Student: The target is a DUF1491 family protein, and its site mixes arginines and acidic residues with an exposed phenylalanine. How does an antibody Fv accommodate both kinds of charge and a greasy ring?

The target sequence is: MRLKAGIFVSALTRRVFGDGGMAVVEKHGSEEAGAIFVRIRHRDGTESLAAPAPQTAFDIDHPDGRLFELRRSRVPESEISEILAREVRFDLDIWVVEIETDSPETYLDFSEN

The starting design is: VH: QVQLQESGPGLVKPSETLSLTCTVSGFSISSGLWHWVRQAPGKGLEWLGVINYRGNTEYNTPFTSRLTISVDTSKNQFSLKLSSVTAADTAVYYCARENDGAFDHWGQGTLVTVSS VL: EIVLTQSPDFQSVTPKEKVTITCRASQSVYSGLHWYQQKPDQSPKLLIKHATTSASGIPSRFSGSGSGTDFTLTINSLEAEDAATYYCQQYRGGTFTFGQGTKLEIK

Predicted structure:
């Protein structure tokens, strides 16, 4: 069972803020079922994009969390912005959360590829 | 196992409407973007359009006046209607699932012939 | 619209050889270039996504490279079952386009 999307986003932003980092909800989505996309800003000015991982049998072992996949790693900001613009255009219910970190694995659980 | 299966009439008369349905199994229709792509005999692939589970669509520009894509989430299906067909619309029609810009699953394709 | 131009249109190849197919985009597509294999009378099959990432279940002899406008699909040791038509595809800007295809035949 997963947390509702709004609760997950609220918890994520509070954790990043509690560590002294910056986090912002760039786009609010559906509180219950919105897919969560995380724009990750790095110190060098590049960005990464965490997107929902495809559901697998391994999702049963993460009852309270969400798995992400790293769709882009350390690319120009404009590439991330174009991807997110398309995602928003097709699904107005998605969340876009921006966090500043060089270690996104501190905050997000990534699927194994 | 994820499968996409096209169904519909294989012969359509000129000026009539081509109508196809794609049945998705093994995946919820909410877990991707759903496309129609066609291939005229001996020719390359041509993208027609896309729909999500909420019914939001985008169409390739040449087809915007003739193409309607729709979704029925209760049946886990999405459909194509192409109006005012001509012989140039004779092709194999594929449905396909997209994730992040790539078509990772394809139906088997169905030939639709437009002929008197 | 972003046009994808493949080279060559056709190539006759010998098993075990290394084969290279190119795809050139009329504008940058970043890494958003994907490769498909289509055997006769079959639907396309995803080989490589995002320029370099192999799709699930694809033999390791297939690899992709490139970014921006110039992309390459490589088959490092061709097998007879690799006779097929290969397509590149992109989606930048919301419009999906395919290259014209490269047909590989076995000598």
């Amino acid at each position: 069972m997963r947390l509702k999307a709004g609760i997950f986003v609220s918890a994520l932003t509070r954790r990043v803020f509690g560590d002294g980092g910056m986090a912002v909800v760039e786009k609010h989505g559906s509180e219950e079922a919105g897919a969560i996309f995380v724009r990750i800003r790095h110190r060098d000015g590049t960005e990464s994009l965490a997107a929902p991982a495809p559901q697998t049998a391994f999702d049963i072992d993460h009852p309270d969390g969400r798995l992400f996949e790293l769709r882009r790693s350390r690319v120009p900001e404009s590439e991330i912005s174009e991807i997110l613009a398309r995602e928003v255009r097709f699904d107005l219910d998605i969340w876009v959360v921006e966090i500043e970190t060089d270690s996104p694995e501190t905050y997000l659980d990534f699927s194994e590829n | 196992q994820v499968q996409l299966q096209e169904s519909g009439p294989g012969l359509v008369k000129p000026s009539e409407t081509l109508s196809l349905t794609c049945t998705v199994s093994g995946f919820s229709i909410s877990s991707g973007l759903w496309h129609w792509v066609r291939q005229a005999p001996g020719k390359g692939l041509e993208w027609l359009g896309v729909i999500n589970y909420r019914g939001n669509t985008e169409y390739n520009t040449p087809f915007t006046s003739r193409l309607t894509i729709s979704v029925d989430t209760s049946k886990n299906q999405f459909s194509l209607k192409l109006s005012s067909v001509t012989a140039a619309d004779t092709a194999v029609y594929y449905c396909a699932r997209e994730n992040d810009g790539a078509f990772d699953h394809w139906g088997q394709g169905t030939l639709v012939t437009v002929s008197s | 619209e972003i046009v994808l131009t493949q080279s060559p249109d056709f190539q006759s190849v010998t098993p075990k050889e290394k084969v290279t197919i190119t795809c050139r985009a009329s504008q940058s597509v970043y890494s958003g270039l994907h490769w498909y294999q289509q055997k006769p009378d079959q639907s396309p099959k995803l080989l490589i996504k995002h320029a370099t990432t192999s799709a699930s279940g694809i033999p390791s002899r297939f690899s992709g490279s490139g970014s921006g406008t110039d992309f390459t699909l490589t088959i490092n040791s061709l097998e007879a079952e690799d006779a097929a038509t290969y397509y590149c595809q992109q989606y930048r800007g919301g419009t999906f386009t395919f290259g014209q295809g490269t047909k590989l035949e076995i000598k």

Tutor: All the structures and outcomes here are computed predictions, with no experiment behind them. Numbering runs sequentially along each chain.

Initially, heavy-chain L33, V50, N52 and E58 surround the target's helical F90. Heavy-chain E58 and E98 form salt bridges with target R89 and R86, respectively, while light-chain Y91 and F96 lie against that same R86. Each variant is compared with the reference, the best design so far.

Student: What does heavy-chain D100M do?

Tutor: This CDR-H3 aspartate rests against target R71 and forms a salt bridge with R72, both on a strand. Methionine is expected to hurt badly. No reliable pose emerges, plausibly because a neutral side chain cannot replace the charge pairing.

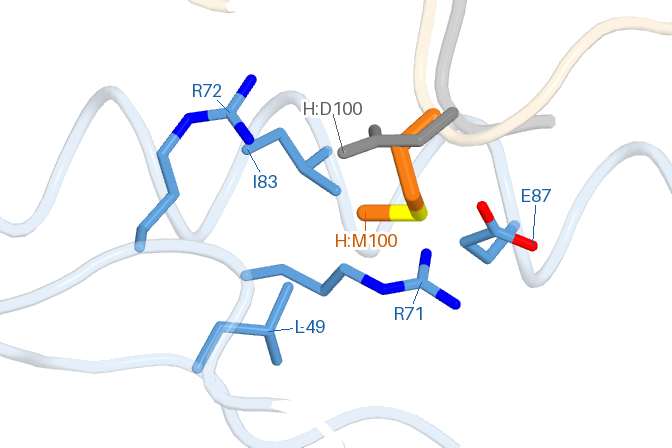
Heavy-chain D100M, with the old side chain gray, the new one orange, and target L49, R71, R72, I83 and E87 blue. Dashes in these pictures mark polar contacts in a single prediction; a bond that most other predictions lack is treated as absent in the text.

Student: And heavy-chain D100L?

Tutor: Replacing the same partner of target R71 and R72 with leucine is expected to hurt greatly. The binding geometry is uncertain, but a branched hydrocarbon probably offers those arginines little compensation for losing the acid.

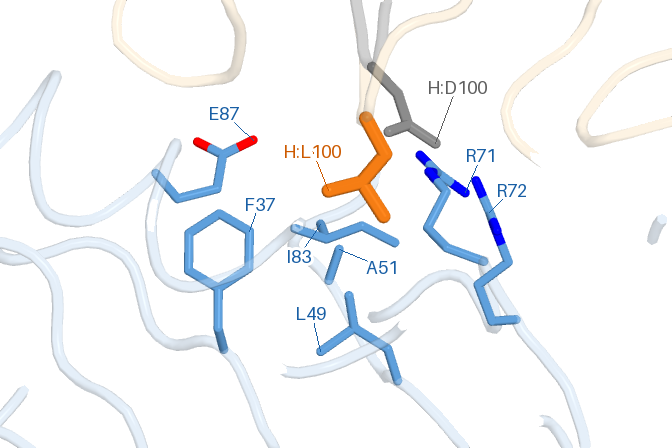
Heavy-chain D100L among target residues including L49, R71, R72 and I83.

Student: What about glutamate, heavy-chain D100E?

Tutor: This lengthens the acid facing target R72 by one methylene, and it is expected to hurt severely. The complex cannot be modelled confidently. Since the charge is unchanged, reach or shape seems to matter too.

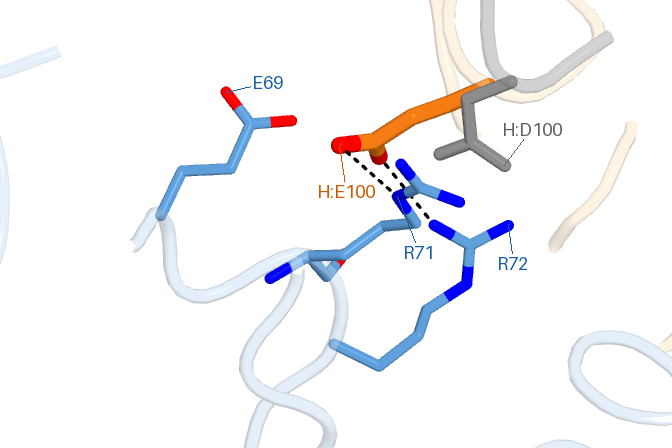
Heavy-chain D100E beside target E69, R71 and R72.

Student: Next door, how does heavy-chain G101W fare?

Tutor: The glycine only grazes target R86. Tryptophan is expected to hurt a great deal, leaving no dependable pose. There may be no room for an indole, or the loop may need glycine's backbone freedom.

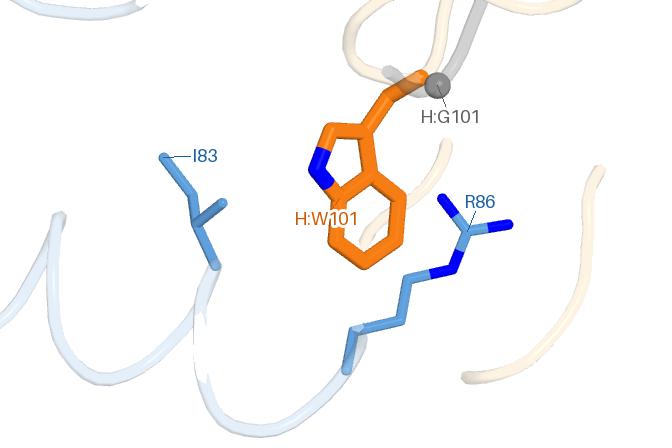
Heavy-chain G101W with target I83 and R86.

Student: What happens with heavy-chain R54M?

Tutor: In CDR-H2, this arginine makes salt bridges with target D91 and D93. The substitution is expected to help greatly, and the variant becomes the reference. Methionine lies against target D91, while light-chain Y30 gains a hydrogen bond to target S78. The contacts alone hardly explain so large a gain. Perhaps the salt bridges do not repay the cost of stripping water from arginine and immobilizing it.

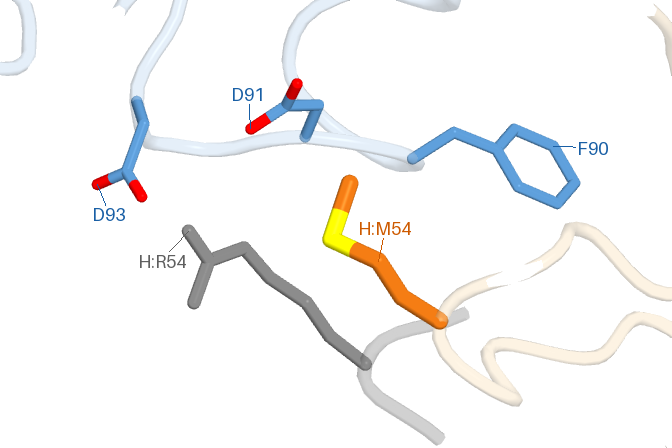
Heavy-chain R54M near target F90, D91 and D93.

Student: In that same loop, what about heavy-chain N56W?

Tutor: The asparagine hydrogen-bonds to the backbone of target F90. Putting tryptophan there is expected to hurt badly. With no trustworthy pose, crowding around that phenylalanine is only a possible explanation.

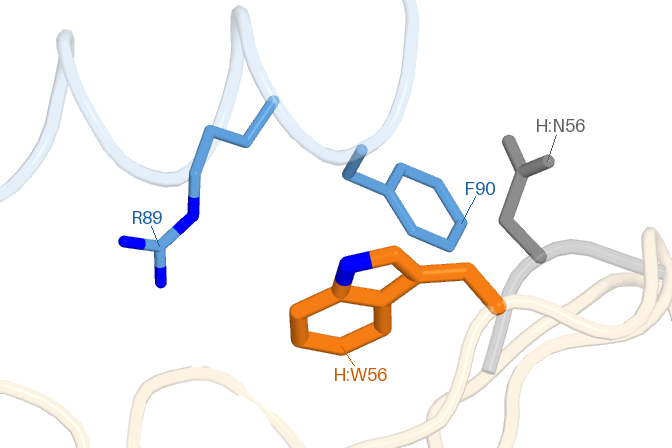
Heavy-chain N56W beside target R89 and F90.

Student: How does light-chain S31R compare?

Tutor: This CDR-L1 serine has no consistent contact with the target. Arginine is expected to hurt. It finds no lasting partner either, and light-chain Y30 loses its hydrogen bond and packing with target E82, although light-chain R92 gains packing there. The effect may be indirect, through a shift of the loop.

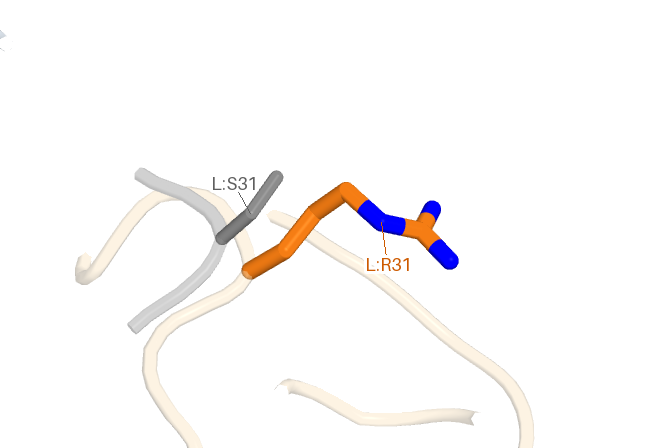
Light-chain S31R, with no target residue near enough to draw.

Student: What does light-chain Y30F change?

Tutor: The tyrosine hydrogen-bonds to target S78 and E82 and leans on E79 and E82 along the helix. Removing its hydroxyl is expected to make little difference, so the reference keeps tyrosine. Phenylalanine sits against target S78 and E79, and light-chain R92 adds packing with target E82. The hydrogen bonds appear dispensable when the ring remains.

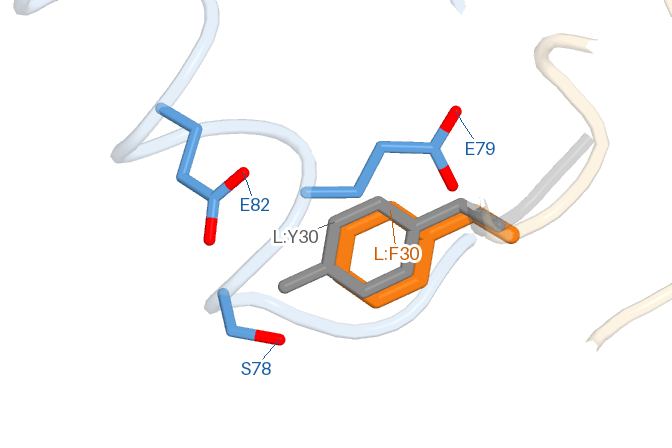
Light-chain Y30F with target S78, E79 and E82.

Student: And light-chain Y30H?

Tutor: Exchanging the tyrosine that spans target S78, E79 and E82 for histidine is expected to hurt greatly. Histidine touches only E79, and a new hydrogen bond from light-chain S31 to that glutamate does not make up the difference. The smaller, more polar ring probably covers the helix less well.

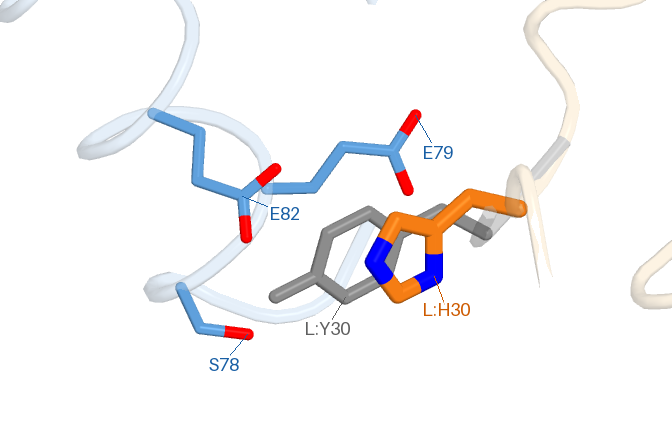
Light-chain Y30H facing target S78, E79 and E82.

Student: In CDR-L3, what about light-chain F96G?

Tutor: The phenylalanine rests against target R86, and removing it is expected to hurt. Glycine makes no persistent contact, and light-chain Y30 loses both hydrogen bonds. Light-chain S31 gains a hydrogen bond to target E79, and light-chain R92 gains packing with target E82. The ring likely supports the arginine and helps seat the light chain.

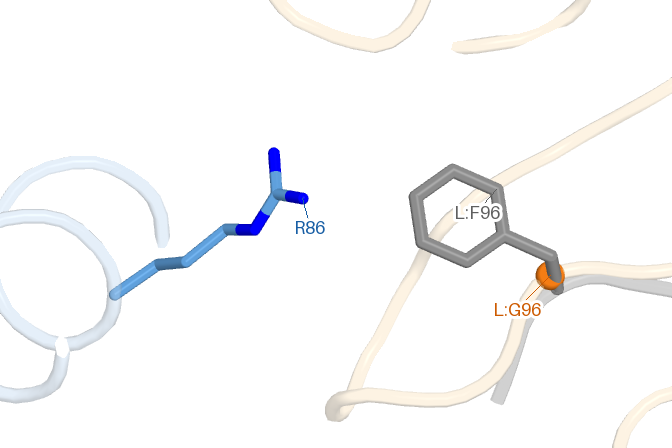
Light-chain F96G beside target R86.

Student: What is the prediction for heavy-chain D100W?

Tutor: Tryptophan replaces the aspartate contacting target R71 and R72, and is expected to hurt severely. No convincing pose results. Loss of the charge and added bulk could both contribute.

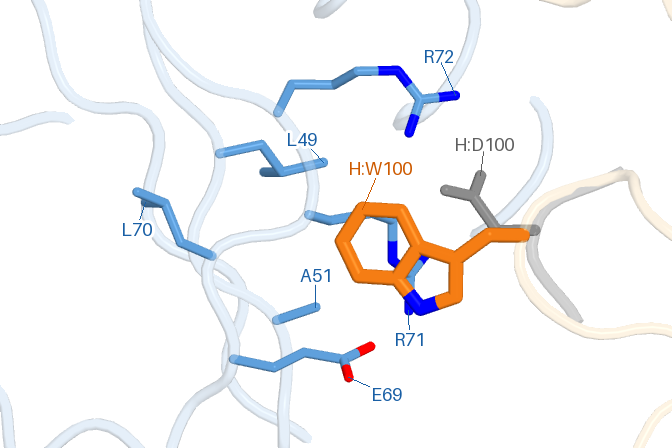
Heavy-chain D100W laid onto the reference pose, with target L49, A51, E69, L70, R71 and R72.

Student: How about light-chain Y30R?

Tutor: The tyrosine contacts target S78 and two acids, E79 and E82. Arginine is expected to hurt badly, and the binder's placement becomes uncertain. A complementary charge apparently cannot stand in for the ring's flat packing surface.

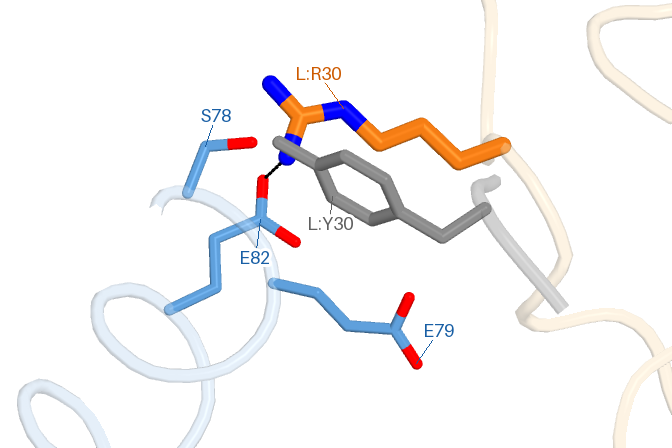
Light-chain Y30R near target S78, E79 and E82.

Student: What does heavy-chain N56V do?

Tutor: It removes the asparagine's hydrogen bond to the backbone of target F90. This is expected to help, and it joins heavy-chain R54M in the reference. Valine nestles against target F90, though light-chain Y30 loses packing with target E82. Given the tryptophan result, a compact hydrophobic group seems to fit where a large one does not.

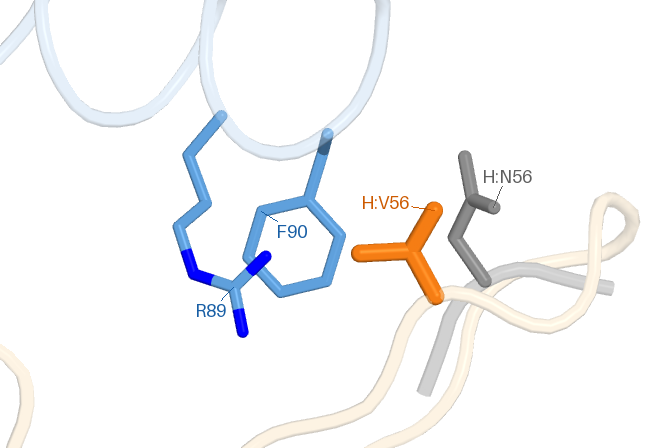
Heavy-chain N56V with target R89 and F90.

Student: On this reference, how does heavy-chain D100E fare?

Tutor: The aspartate still touches target R71 and pairs with R72. Glutamate is again expected to hurt greatly. This time it has a modelled position, lying against R71 and forming salt bridges with both arginines, but also approaching target E69. Repulsion between the acids may outweigh the extra salt bridge.

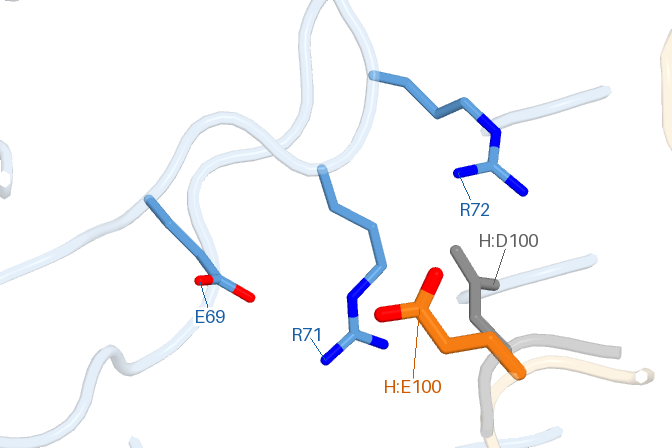
Heavy-chain D100E among target E69, R71 and R72.

Student: What about light-chain G32N?

Tutor: This CDR-L1 glycine has no regular partner on the target. Asparagine is expected to help, and it is carried forward into the reference. It hydrogen-bonds to target R72 and E79, while light-chain Y30 regains packing with target E82. An amide both accepts and donates hydrogen bonds, which probably suits a spot between opposite charges.

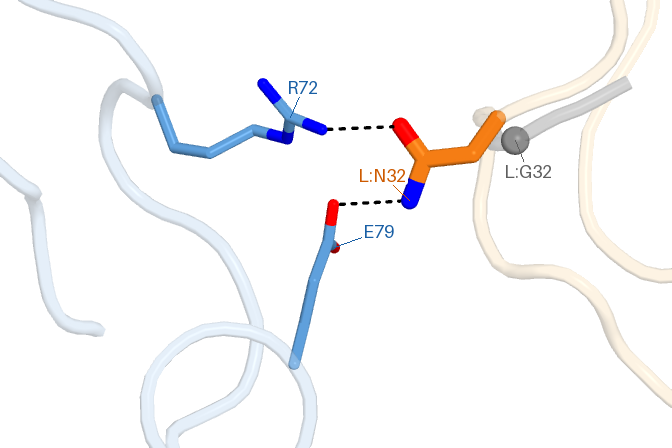
Light-chain G32N with target R72 and E79.

Student: And asparagine two positions earlier, light-chain Y30N?

Tutor: The tyrosine now covers target P76, S78, E79 and E82, with hydrogen bonds to S78 and E82. The substitution is expected to hurt a great deal. Asparagine retains only the packing with E79, and light-chain N32 loses its hydrogen bond to that residue. A short amide seems unable to span the patch.

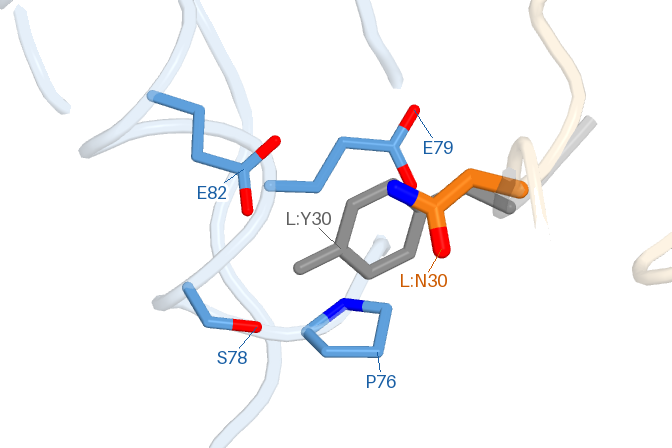
Light-chain Y30N beside target P76, S78, E79 and E82.

Student: What happens with light-chain R92N?

Tutor: This CDR-L3 arginine lies against target E82 and forms a salt bridge with it. Changing it to asparagine is expected to hurt. The new residue scarcely reaches E82, and light-chain Y30 loses its contacts with that glutamate and its packing with target S78. The salt bridge may also steady the neighboring tyrosine.

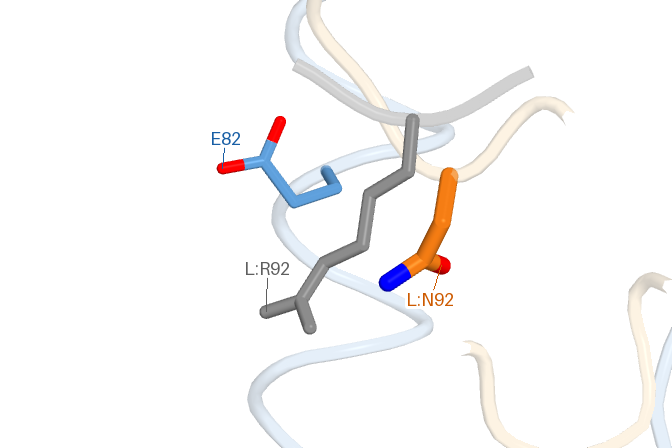
Light-chain R92N with target E82.

Student: How does light-chain Y30L compare?

Tutor: In place of the tyrosine across target P76, S78, E79 and E82, leucine is expected to hurt severely. It contacts only E79, which gains a hydrogen bond from light-chain S31 and loses the one from light-chain N32. Hydrophobicity without a broad ring appears insufficient.

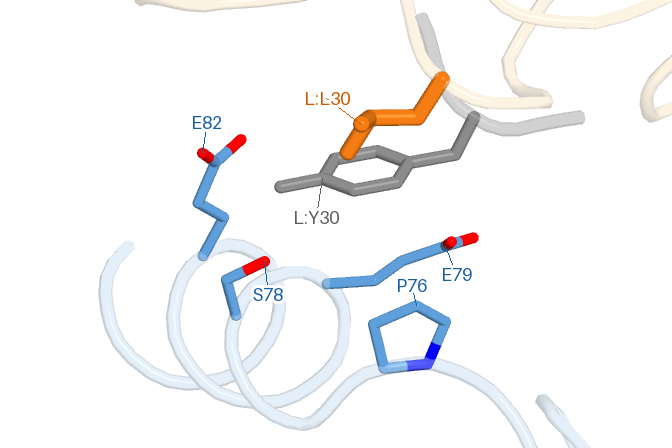
Light-chain Y30L facing target P76, S78, E79 and E82.

Student: Which design comes out best overall?

Tutor: It carries heavy-chain R54M and N56V with light-chain G32N. Together they are expected to help greatly relative to the start, and the interface is modelled with confidence.

Its sequence is: VH: QVQLQESGPGLVKPSETLSLTCTVSGFSISSGLWHWVRQAPGKGLEWLGVINYMGVTEYNTPFTSRLTISVDTSKNQFSLKLSSVTAADTAVYYCARENDGAFDHWGQGTLVTVSS VL: EIVLTQSPDFQSVTPKEKVTITCRASQSVYSNLHWYQQKPDQSPKLLIKHATTSASGIPSRFSGSGSGTDFTLTINSLEAEDAATYYCQQYRGGTFTFGQGTKLEIK

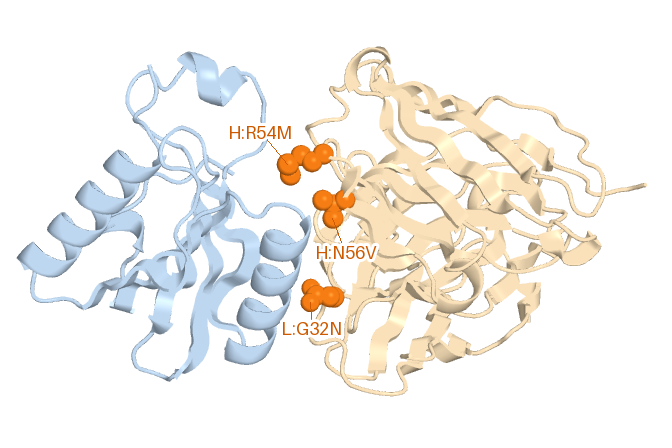
The whole final complex, with the target pale blue, the binder pale orange, and side chains that differ from the start as orange spheres.

Student: What does this target want from a binder?

Tutor: The predictions favor compact packing around target F90, supplied by heavy-chain L33, V50, N52 and V56, and methionine over arginine at heavy-chain 54 beside target D91. Heavy-chain E58 and E98 pair with target R89 and R86, while light-chain Y91 and F96 lie against R86. Of these positions, only heavy-chain 54 and 56 and light-chain 96 are varied, so the case for the rest depends on modelled contacts alone.

Near target R71 and R72, they favor the short acid of heavy-chain D100, with the amide of light-chain N32 linking target R72 to E79. Along the helix, they favor a six-membered aromatic ring at light-chain 30, either tyrosine or phenylalanine, and light-chain R92 opposite target E82.

They disfavor tryptophan at heavy-chain 56 or 101, hydrophobic residues or a longer acid at heavy-chain 100, arginine at light-chain 30 or 31, histidine, asparagine or leucine at light-chain 30, and shortening light-chain 92 to asparagine or 96 to glycine. Even on this highly charged surface, predicted binding seems to depend more on how each side chain fits than on how many salt bridges it makes.